The target is a bacterial cytidine deaminase: MSIKIDTLIIKSKDVLKNSYSKYSNFKVGASVLGDNGKVYVGTNIENSSYGLTICAERVAIFSAVSDGVKLINKLVLTSEEDNYITPCGACRQVLSEFSNKYTEIILVNKKGEFIIKTVEELLPLAFKI

The starting binder is a nanobody, numbered sequentially along its chain: EVQLQESGGGLVQAGGSLRLSCAASGSTLSDLSTGWYRQAPGKQREVVAVILTSGSTIYVDSVKGRFTISRDNAKNTVYLQMNSLKPEDTAVYYCNVEDNDDEDFEEWGKGTLVTVSS

This is the structural model for those sequences.
Amino acid sequence: MSIKIDTLIIKSKDVLKNSYSKYSNFKVGASVLGDNGKVYVGTNIENSSYGLTICAERVAIFSAVSDGVKLINKLVLTSEEDNYITPCGACRQVLSEFSNKYTEIILVNKKGEFIIKTVEELLPLAFKI
Amino acid sequence: EVQLQESGGGLVQAGGSLRLSCAASGSTLSDLSTGWYRQAPGKQREVVAVILTSGSTIYVDSVKGRFTISRDNAKNTVYLQMNSLKPEDTAVYYCNVEDNDDEDFEEWGKGTLVTVSS
């Protein structure tokens, strides 16, 4: 049990309710704990041109970075699905830009159970310049 | 060494109120995040309410508007005011504390039983 993780899960579930997901009916909520100790949230915002869709985790990450966060300490991802959802490959690459080996990625199912992953586990041999 | 003592549990009829207390020794609760958690029979322990060091409060949906978490720094005590109690609120309630900077620091109370009869 962790108060920080439980707080992030609550906030992710709250923001998920604002999802703009009329094309998929798939609601996702995300929360980010930045290196400044602040929490940022995001939910998926779909577009009829699917390439313009913004994932929940990218909304949260970009909000954090726009507020001056340099390093993501924790990211929580929630949905309305029974199974754990994971970030897509593009979102894993975006996440890797603002993370380190201690960054925790918390994947939560509909029942509130969760698993914790590192960025390396999600994106092994990540592209780097 | 930090020790937490919960009190205020008991038997109450639906619609009633209880106030739980979590008194701490060996630490200053204003320097810690404090959570109230509950465990109903056959269920996993779940978060109910959190008060952060900043004083910010967070609640799960099932208790919003009915429960209030607060901290009294002079008494080094965190409270959970529970109003409009329902039978589904029946559980053992635990307080837990966590240090913002020490990932391994956490302490739990022994729990206090709340029974809400219909």
């Amino acid at each position: 049990m962790s108060i920080k993780i439980d707080t992030l899960i609550i906030k992710s579930k709250d923001v998920l309710k604002n999802s703009y997901s009329k094309y998929s009916n798939f609601k996702v909520g995300a929360s980010v704990l930045g290196d400044n100790g602040k929490v940022y949230v995001g939910t998926n915002i779909e577009n009829s041109s699917y390439g313009l869709t913004i994932c929940a985790e990218r909304v949260a990450i970009f909000s954090a970075v726009s507020d001056g966060v340099k390093l993501i300490n924790k990211l929580v991802l929630t949905s309305e699905e029974d199974n754990y959802i994971t970030p897509c490959g593009a979102c894993r690459q975006v996440l890797s830009e603002f993370s380190n080996k201690y960054t925790e990625i918390i994947l939560v199912n509909k029942k509130g159970e969760f698993i914790i992953k590192t960025v390396e586990e999600l994106l092994p041999l990540a592209f780097k310049i | 060494e930090v020790q937490l003592q919960e009190s205020g549990g008991g038997l109450v009829q639906a619609g009633g109120s209880l106030r739980l207390s979590c008194a701490a020794s060996g630490s200053t609760l204003s320097d810690l995040s404090t959570g109230w958690y509950r465990q109903a029979p056959g269920k996993q322990r779940e978060v109910v309410a959190v008060i952060l060091t900043s004083g910010s409060t967070i609640y799960v949906d099932s208790v919003k508007g009915r429960f209030t978490i607060s901290r009294d720094n002079a008494k080094n005590t965190v409270y959970l005011q529970m109003n409009s109690l329902k039978p589904e609120d029946t559980a053992v309630y635990y307080c837990n504390v966590e240090d913002n900077d020490d990932e391994d620091f956490e302490e739990w109370g022994k729990g206090t039983l709340v029974t809400v009869s219909s």

All structures and binding effects here are predicted by computation, and none has been measured.

What happens when the binder's Ser33 goes to Asn and Gly35 to Ile in CDR1, along with Ile58 to Phe in CDR2? Predicted affinity falls sharply. Originally, Ser33 rests against the target's Ile3, Gly35 grazes it, and Ile58 lies against the target's Thr7 and Ile10. The mutant has no reliable pose. Crowding near Ile3 is a plausible cause, though no single mutation can be blamed.

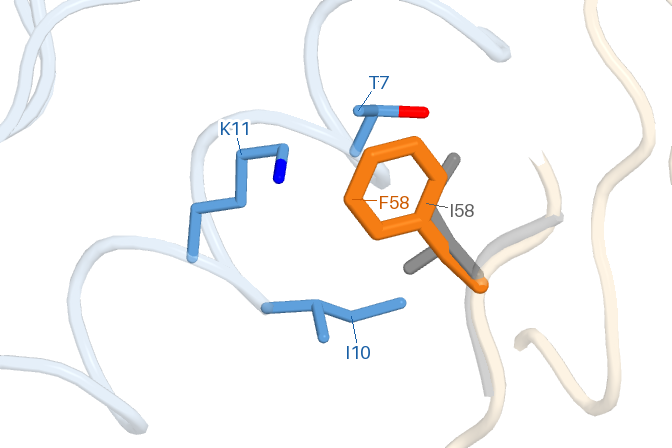
Ile58 to Phe, laid onto the earlier pose near target Thr7, Ile10 and Lys11, with the old side chain gray, the new one orange and target residues blue. In every panel, a dashed line is a polar contact in that particular model; the description keeps to bonds found in a majority of the models.

How does the starting design take Thr28 to Ile, Ile58 to Phe and, in CDR3, Asn100 to Asp? Predicted affinity is about unchanged, so the start stays. The binder adopts a different pose, in which Phe58 keeps the target's Ile10 but loses Thr7. Position 100 trades a backbone hydrogen bond to the target's Lys4 for a salt bridge with Lys11 and a backbone pairing with Val39. Position 28 makes no lasting contact either way.

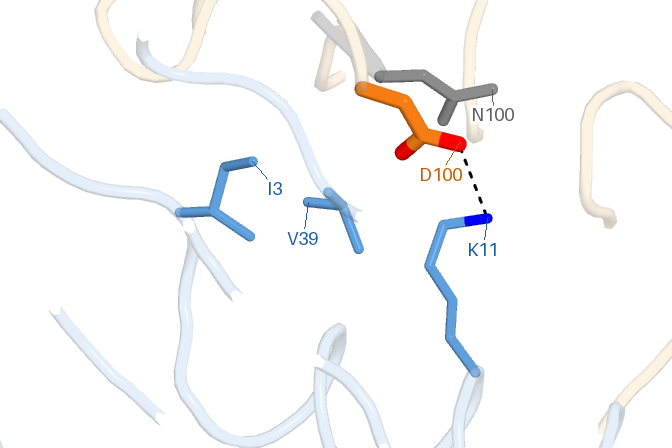
Asn100 to Asp, with the old binder laid onto the new pose near target Ile3, Lys11 and Val39.

What about Glu103 to Asp and Glu106 to Asn, both in CDR3? This mutant scores above the start in predicted affinity and becomes the best design so far. Glu103 had no stable partner, whereas the shorter Asp103 forms salt bridges with the target's Lys4 and Lys74. These may outweigh its closeness to the target's like-charged Glu104. Position 106 only brushes the target's Met1, before and after.

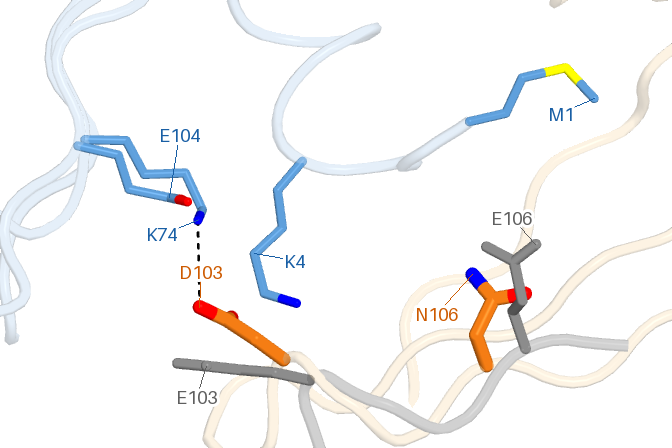
Glu103 to Asp and Glu106 to Asn, with target Met1, Lys4, Lys74 and Glu104.

What follows from adding Ser54 to Asp, Ile58 to Leu and Asn100 to Asp? Predicted affinity rises, and all three are carried forward. Leu58 holds the target's Thr7 and Ile10 and also reaches Lys11, perhaps because leucine branches farther from the backbone. Asn100 had come to merely skim the target's Lys4, while Asp100 makes a backbone hydrogen bond to it. CDR2 position 54 stays out of contact, and Asp103 loses the target's Lys74.

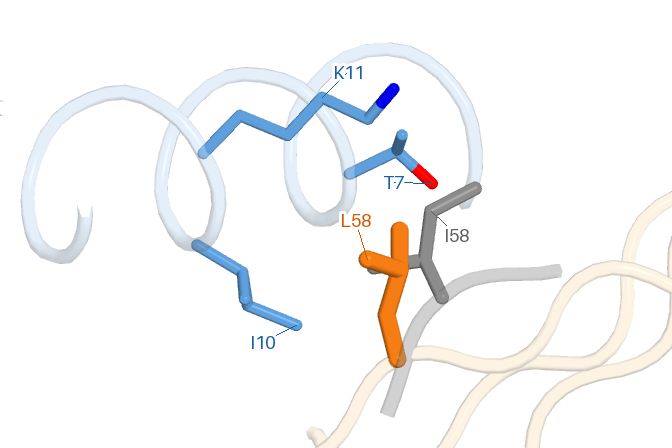
Ile58 to Leu, with target Thr7, Ile10 and Lys11.

What do Glu98 to Trp and Asp99 to Glu do in CDR3? They are expected to reduce affinity greatly. Glu98 had packed against the target's Ile3, hydrogen bonded to Ser2 and the backbone of Ile3 and Lys4, and paired with the charge of Lys4. Asp99 added a backbone hydrogen bond to Lys4. No dependable pose emerges, perhaps because tryptophan cannot accept hydrogen bonds as a carboxylate does.

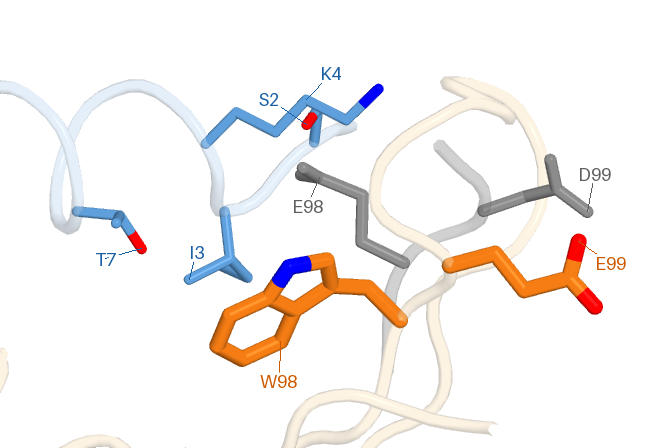
Glu98 to Trp and Asp99 to Glu, with target Ser2, Ile3, Lys4 and Thr7.

How do Asp31 to Ser, Asp54 to Ala and Leu58 to Gly fare? The mutant scores far below the best design so far, and its predicted pose is uncertain. Neither aspartate, in CDR1 or CDR2, had a regular target contact. Glycine, however, removes the side chain covering the target's Thr7, Ile10 and Lys11, making it the likeliest cause.

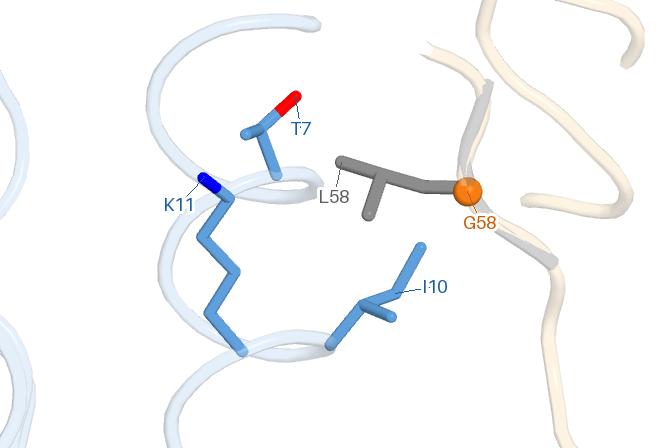
Leu58 to Gly, laid onto the earlier pose near target Thr7, Ile10 and Lys11.

And Asp100 to Arg with Asp103 to Glu? This pair is expected to hurt badly. Both aspartates had engaged the target's Lys4. The pose shifts, with Arg100 lying against the target's Ile10 and forming a salt bridge with Asp14, while Glu103 finds no steady partner. A positive charge may be unwelcome beside Lys4, and the new salt bridge does not appear to compensate.

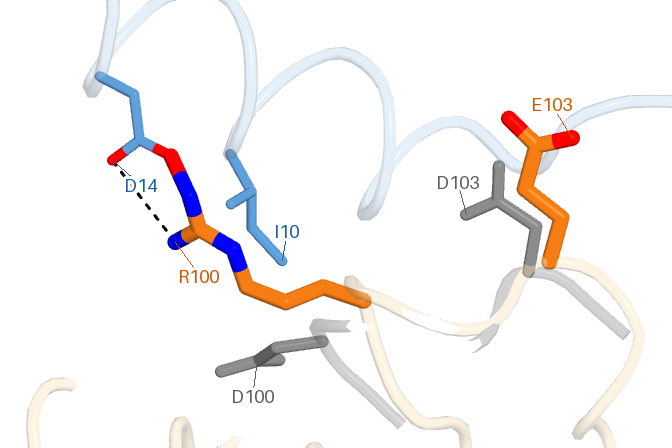
Asp100 to Arg and Asp103 to Glu, with the old binder laid onto the new pose near target Ile10 and Asp14.

What comes of Gly35 to Lys, Val50 to Pro and Asn106 to Leu? Predicted affinity falls steeply, and the mutant cannot be placed with confidence. Val50, in CDR2, had packed against the target's Ile3, with Gly35 at the edge of that contact and Asn106 brushing the target's Met1. Lysine would bring bulk and charge to a greasy spot, and proline could distort the strand carrying position 50.

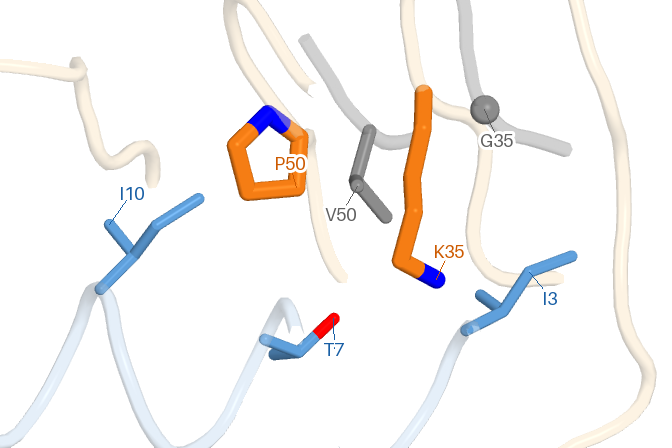
Val50 to Pro and Gly35 to Lys, with target Ile3, Thr7 and Ile10.

What is the effect of Leu52 to Val and Tyr59 to Met in CDR2, plus Val97 to Ile in CDR3? They are expected to reduce affinity. The shorter Val52 loses leucine's light contact with the target's Ile3 and Thr7. Positions 59 and 97 still just graze the target's Ile10 and Ile3, respectively. Such small differences do not clearly explain the loss.

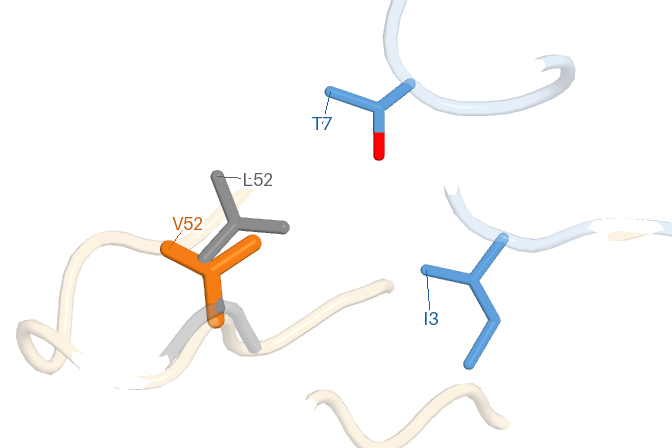
Leu52 to Val, with target Ile3 and Thr7.

What if Asp54 goes to Ser and Leu58 to Gly? Predicted affinity falls a long way, again without a trustworthy pose. Serine simply restores the starting residue at a position that made no contact. That strengthens the inference that the binder needs a side chain at 58 against the target's Thr7 and Ile10.

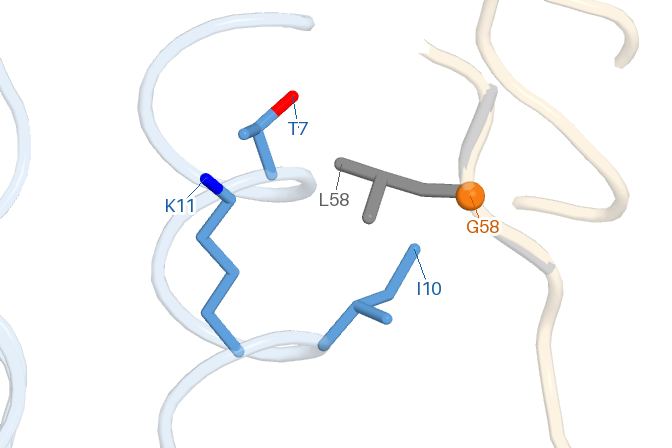
Leu58 to Gly, overlaid on the earlier pose beside target Thr7, Ile10 and Lys11.

How does the binder respond to Thr28 to Ile, Ser33 to Asp and Ser56 to Glu? The trio is expected to enhance affinity, making this the best design so far. In CDR2, Ser56 had no partner, but Glu56 forms a salt bridge with the target's Lys11. Asp33 packs against the target's Ile3 as serine did, and position 28 remains uninvolved. Elsewhere, Glu98 gains packing against the target's Ser2 and Asp103 loses its bridge to Lys4. Glu56 is an appealing explanation, but it is not tested alone.

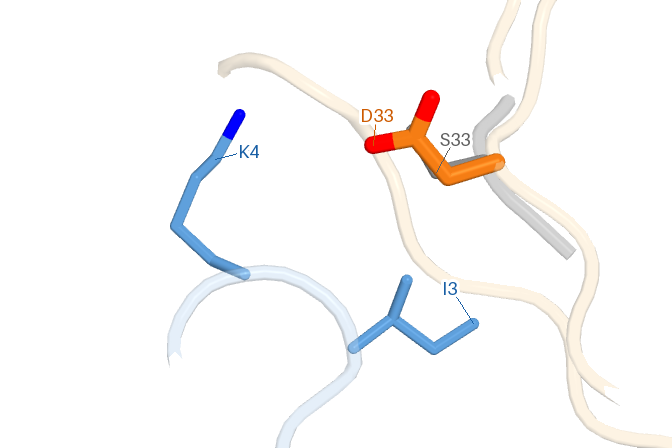
Ser33 to Asp, with target Ile3 and Lys4.

Where do Tyr59 to Trp and Val97 to His lead? The mutant scores below the best design so far in predicted affinity. Trp59 only skims the target's Ile10, as tyrosine did, and His97 loses valine's faint contact with Ile3. The binder's Phe105 picks up the target's Met1 and Ser2, and Glu98 bridges to Lys4. But framework Tyr37 lets go of Met1 and Ile3, and Arg45 of Met1, which may be the costlier side of the trade.

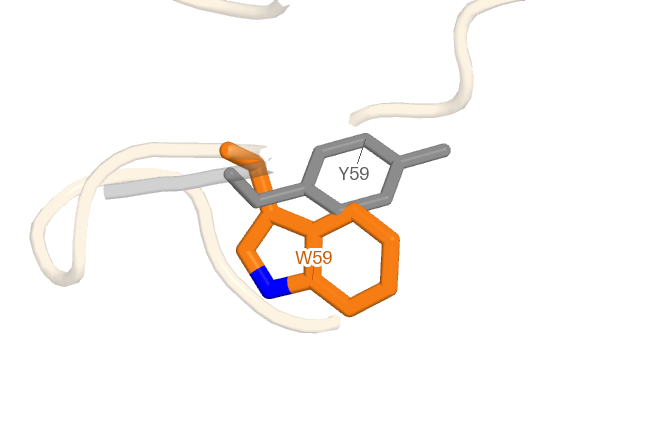
Tyr59 to Trp, with no target residue close enough to be drawn.

What about Gly35 to Ala, Leu52 to Arg and Glu98 to Trp? A large fall in affinity is predicted, and the pose shifts. Trp98 leans on the target's Lys4 but loses glutamate's hydrogen bonds to the backbone of Ile3 and Lys4. Arg52, replacing a leucine that grazed the target's Thr7, puts a positive charge near Lys11. Positions 33, 35 and 37 all come away from Ile3. New hydrogen bonds from the binder's Asn96 and Asp100 apparently cannot offset these losses.

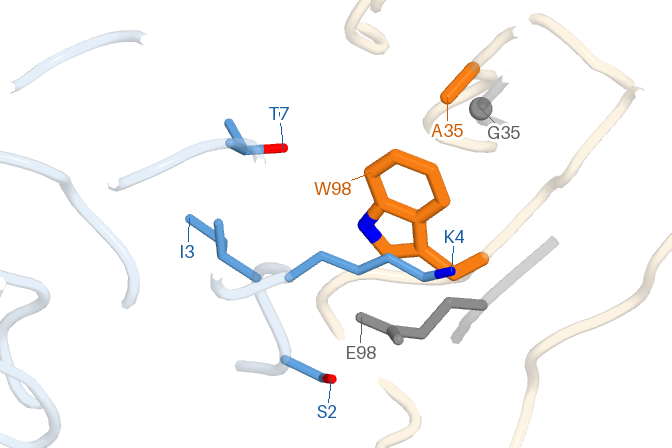
Glu98 to Trp and Gly35 to Ala, with target Ser2, Ile3, Lys4 and Thr7.

How do Leu58 to Trp, Val97 to Met and Asp100 to Lys compare? They are expected to hurt considerably. Trp58 covers the same three target residues as leucine, and Met97 still only brushes the target's Ile3. By now Asp100 makes both a salt bridge and a backbone hydrogen bond with the target's Lys4, and Lys100 loses both, although Glu98 and Asp99 gain similar bonds. As with arginine, the charge reversal is a reasonable suspect.

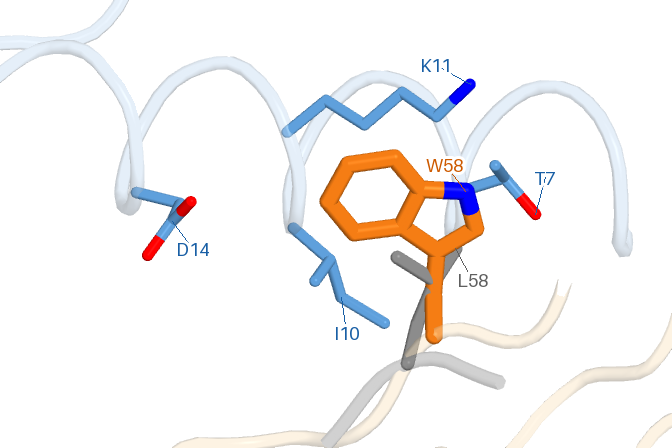
Leu58 to Trp, with target Thr7, Ile10, Lys11 and Asp14.

What do Leu52 to Phe, Leu58 to Val and Asn106 to Glu bring? Predicted affinity falls, so they are not kept. Phe52 presses more firmly on the target's Thr7, but Val58 no longer reaches Lys11, and Glu98 loses its packing against the target's Ser2. Position 106 stays marginal at the target's Met1. The shorter reach at 58 may contribute.

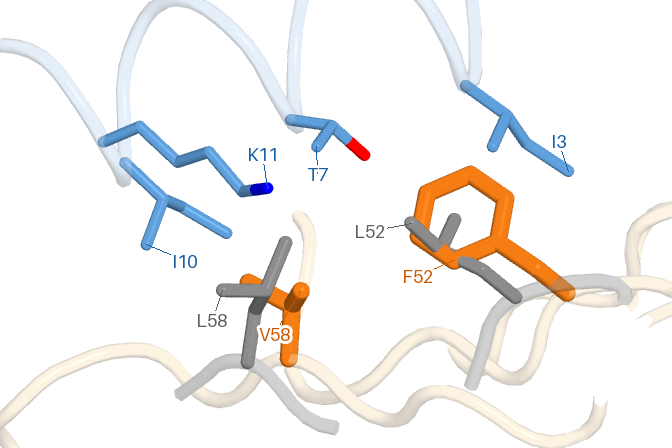
Leu58 to Val and Leu52 to Phe, with target Ile3, Thr7, Ile10 and Lys11.

The best design overall carries Ile28, Asp33, Asp54, Glu56, Leu58, Asp100, Asp103 and Asn106. It has a confidently modelled interface and scores far above the start in predicted affinity: EVQLQESGGGLVQAGGSLRLSCAASGSILSDLDTGWYRQAPGKQREVVAVILTDGETLYVDSVKGRFTISRDNAKNTVYLQMNSLKPEDTAVYYCNVEDDDDDDFNEWGKGTLVTVSS

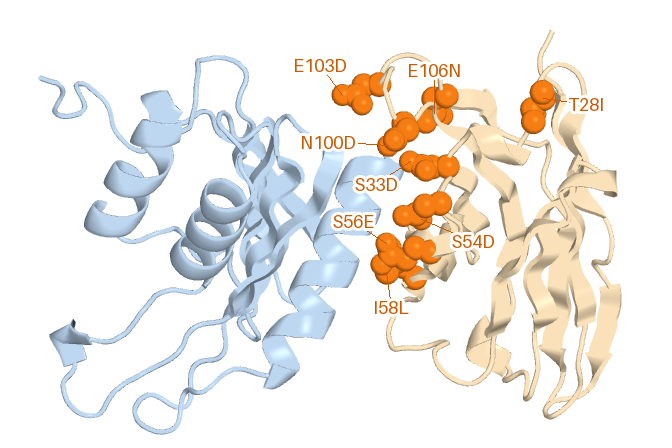
The final complex, with the target pale blue, the binder pale orange and side chains that differ from the start as orange spheres.

The predictions favor a binder that covers the target's N-terminus and first helix with close packing and acidic side chains. The target's Met1 meets framework Tyr37, Arg45 and Trp108, while Ile3 sits against Asp33, Tyr37, Val50 and Glu98. Tyr37 also hydrogen bonds to the target's Asp6, which Val47 packs against. Farther along, Leu58 spans Thr7, Ile10 and Lys11, helped at Ile10 by Val60. A medium-sized aliphatic side chain at 58 looks best, although phenylalanine is tolerated in one mutant with a different pose.

Acids suit the target's lysines: Glu56 pairs with Lys11, Asp100 with Lys4 and Asp61 with Lys17, while the binder's Lys64 answers the target's Asp14. Glu98 seems valuable for its hydrogen bonds to the target's backbone.

Because mutations always come in groups, the cautions are inferences. The predictions disfavor glycine at 58, tryptophan at 98, positive charge at 52 or 100, proline at 50 and anything larger than glycine at 35. They also favor keeping Leu52, Tyr59 and Val97, since every mutant that changes one of these lightly touching residues scores lower.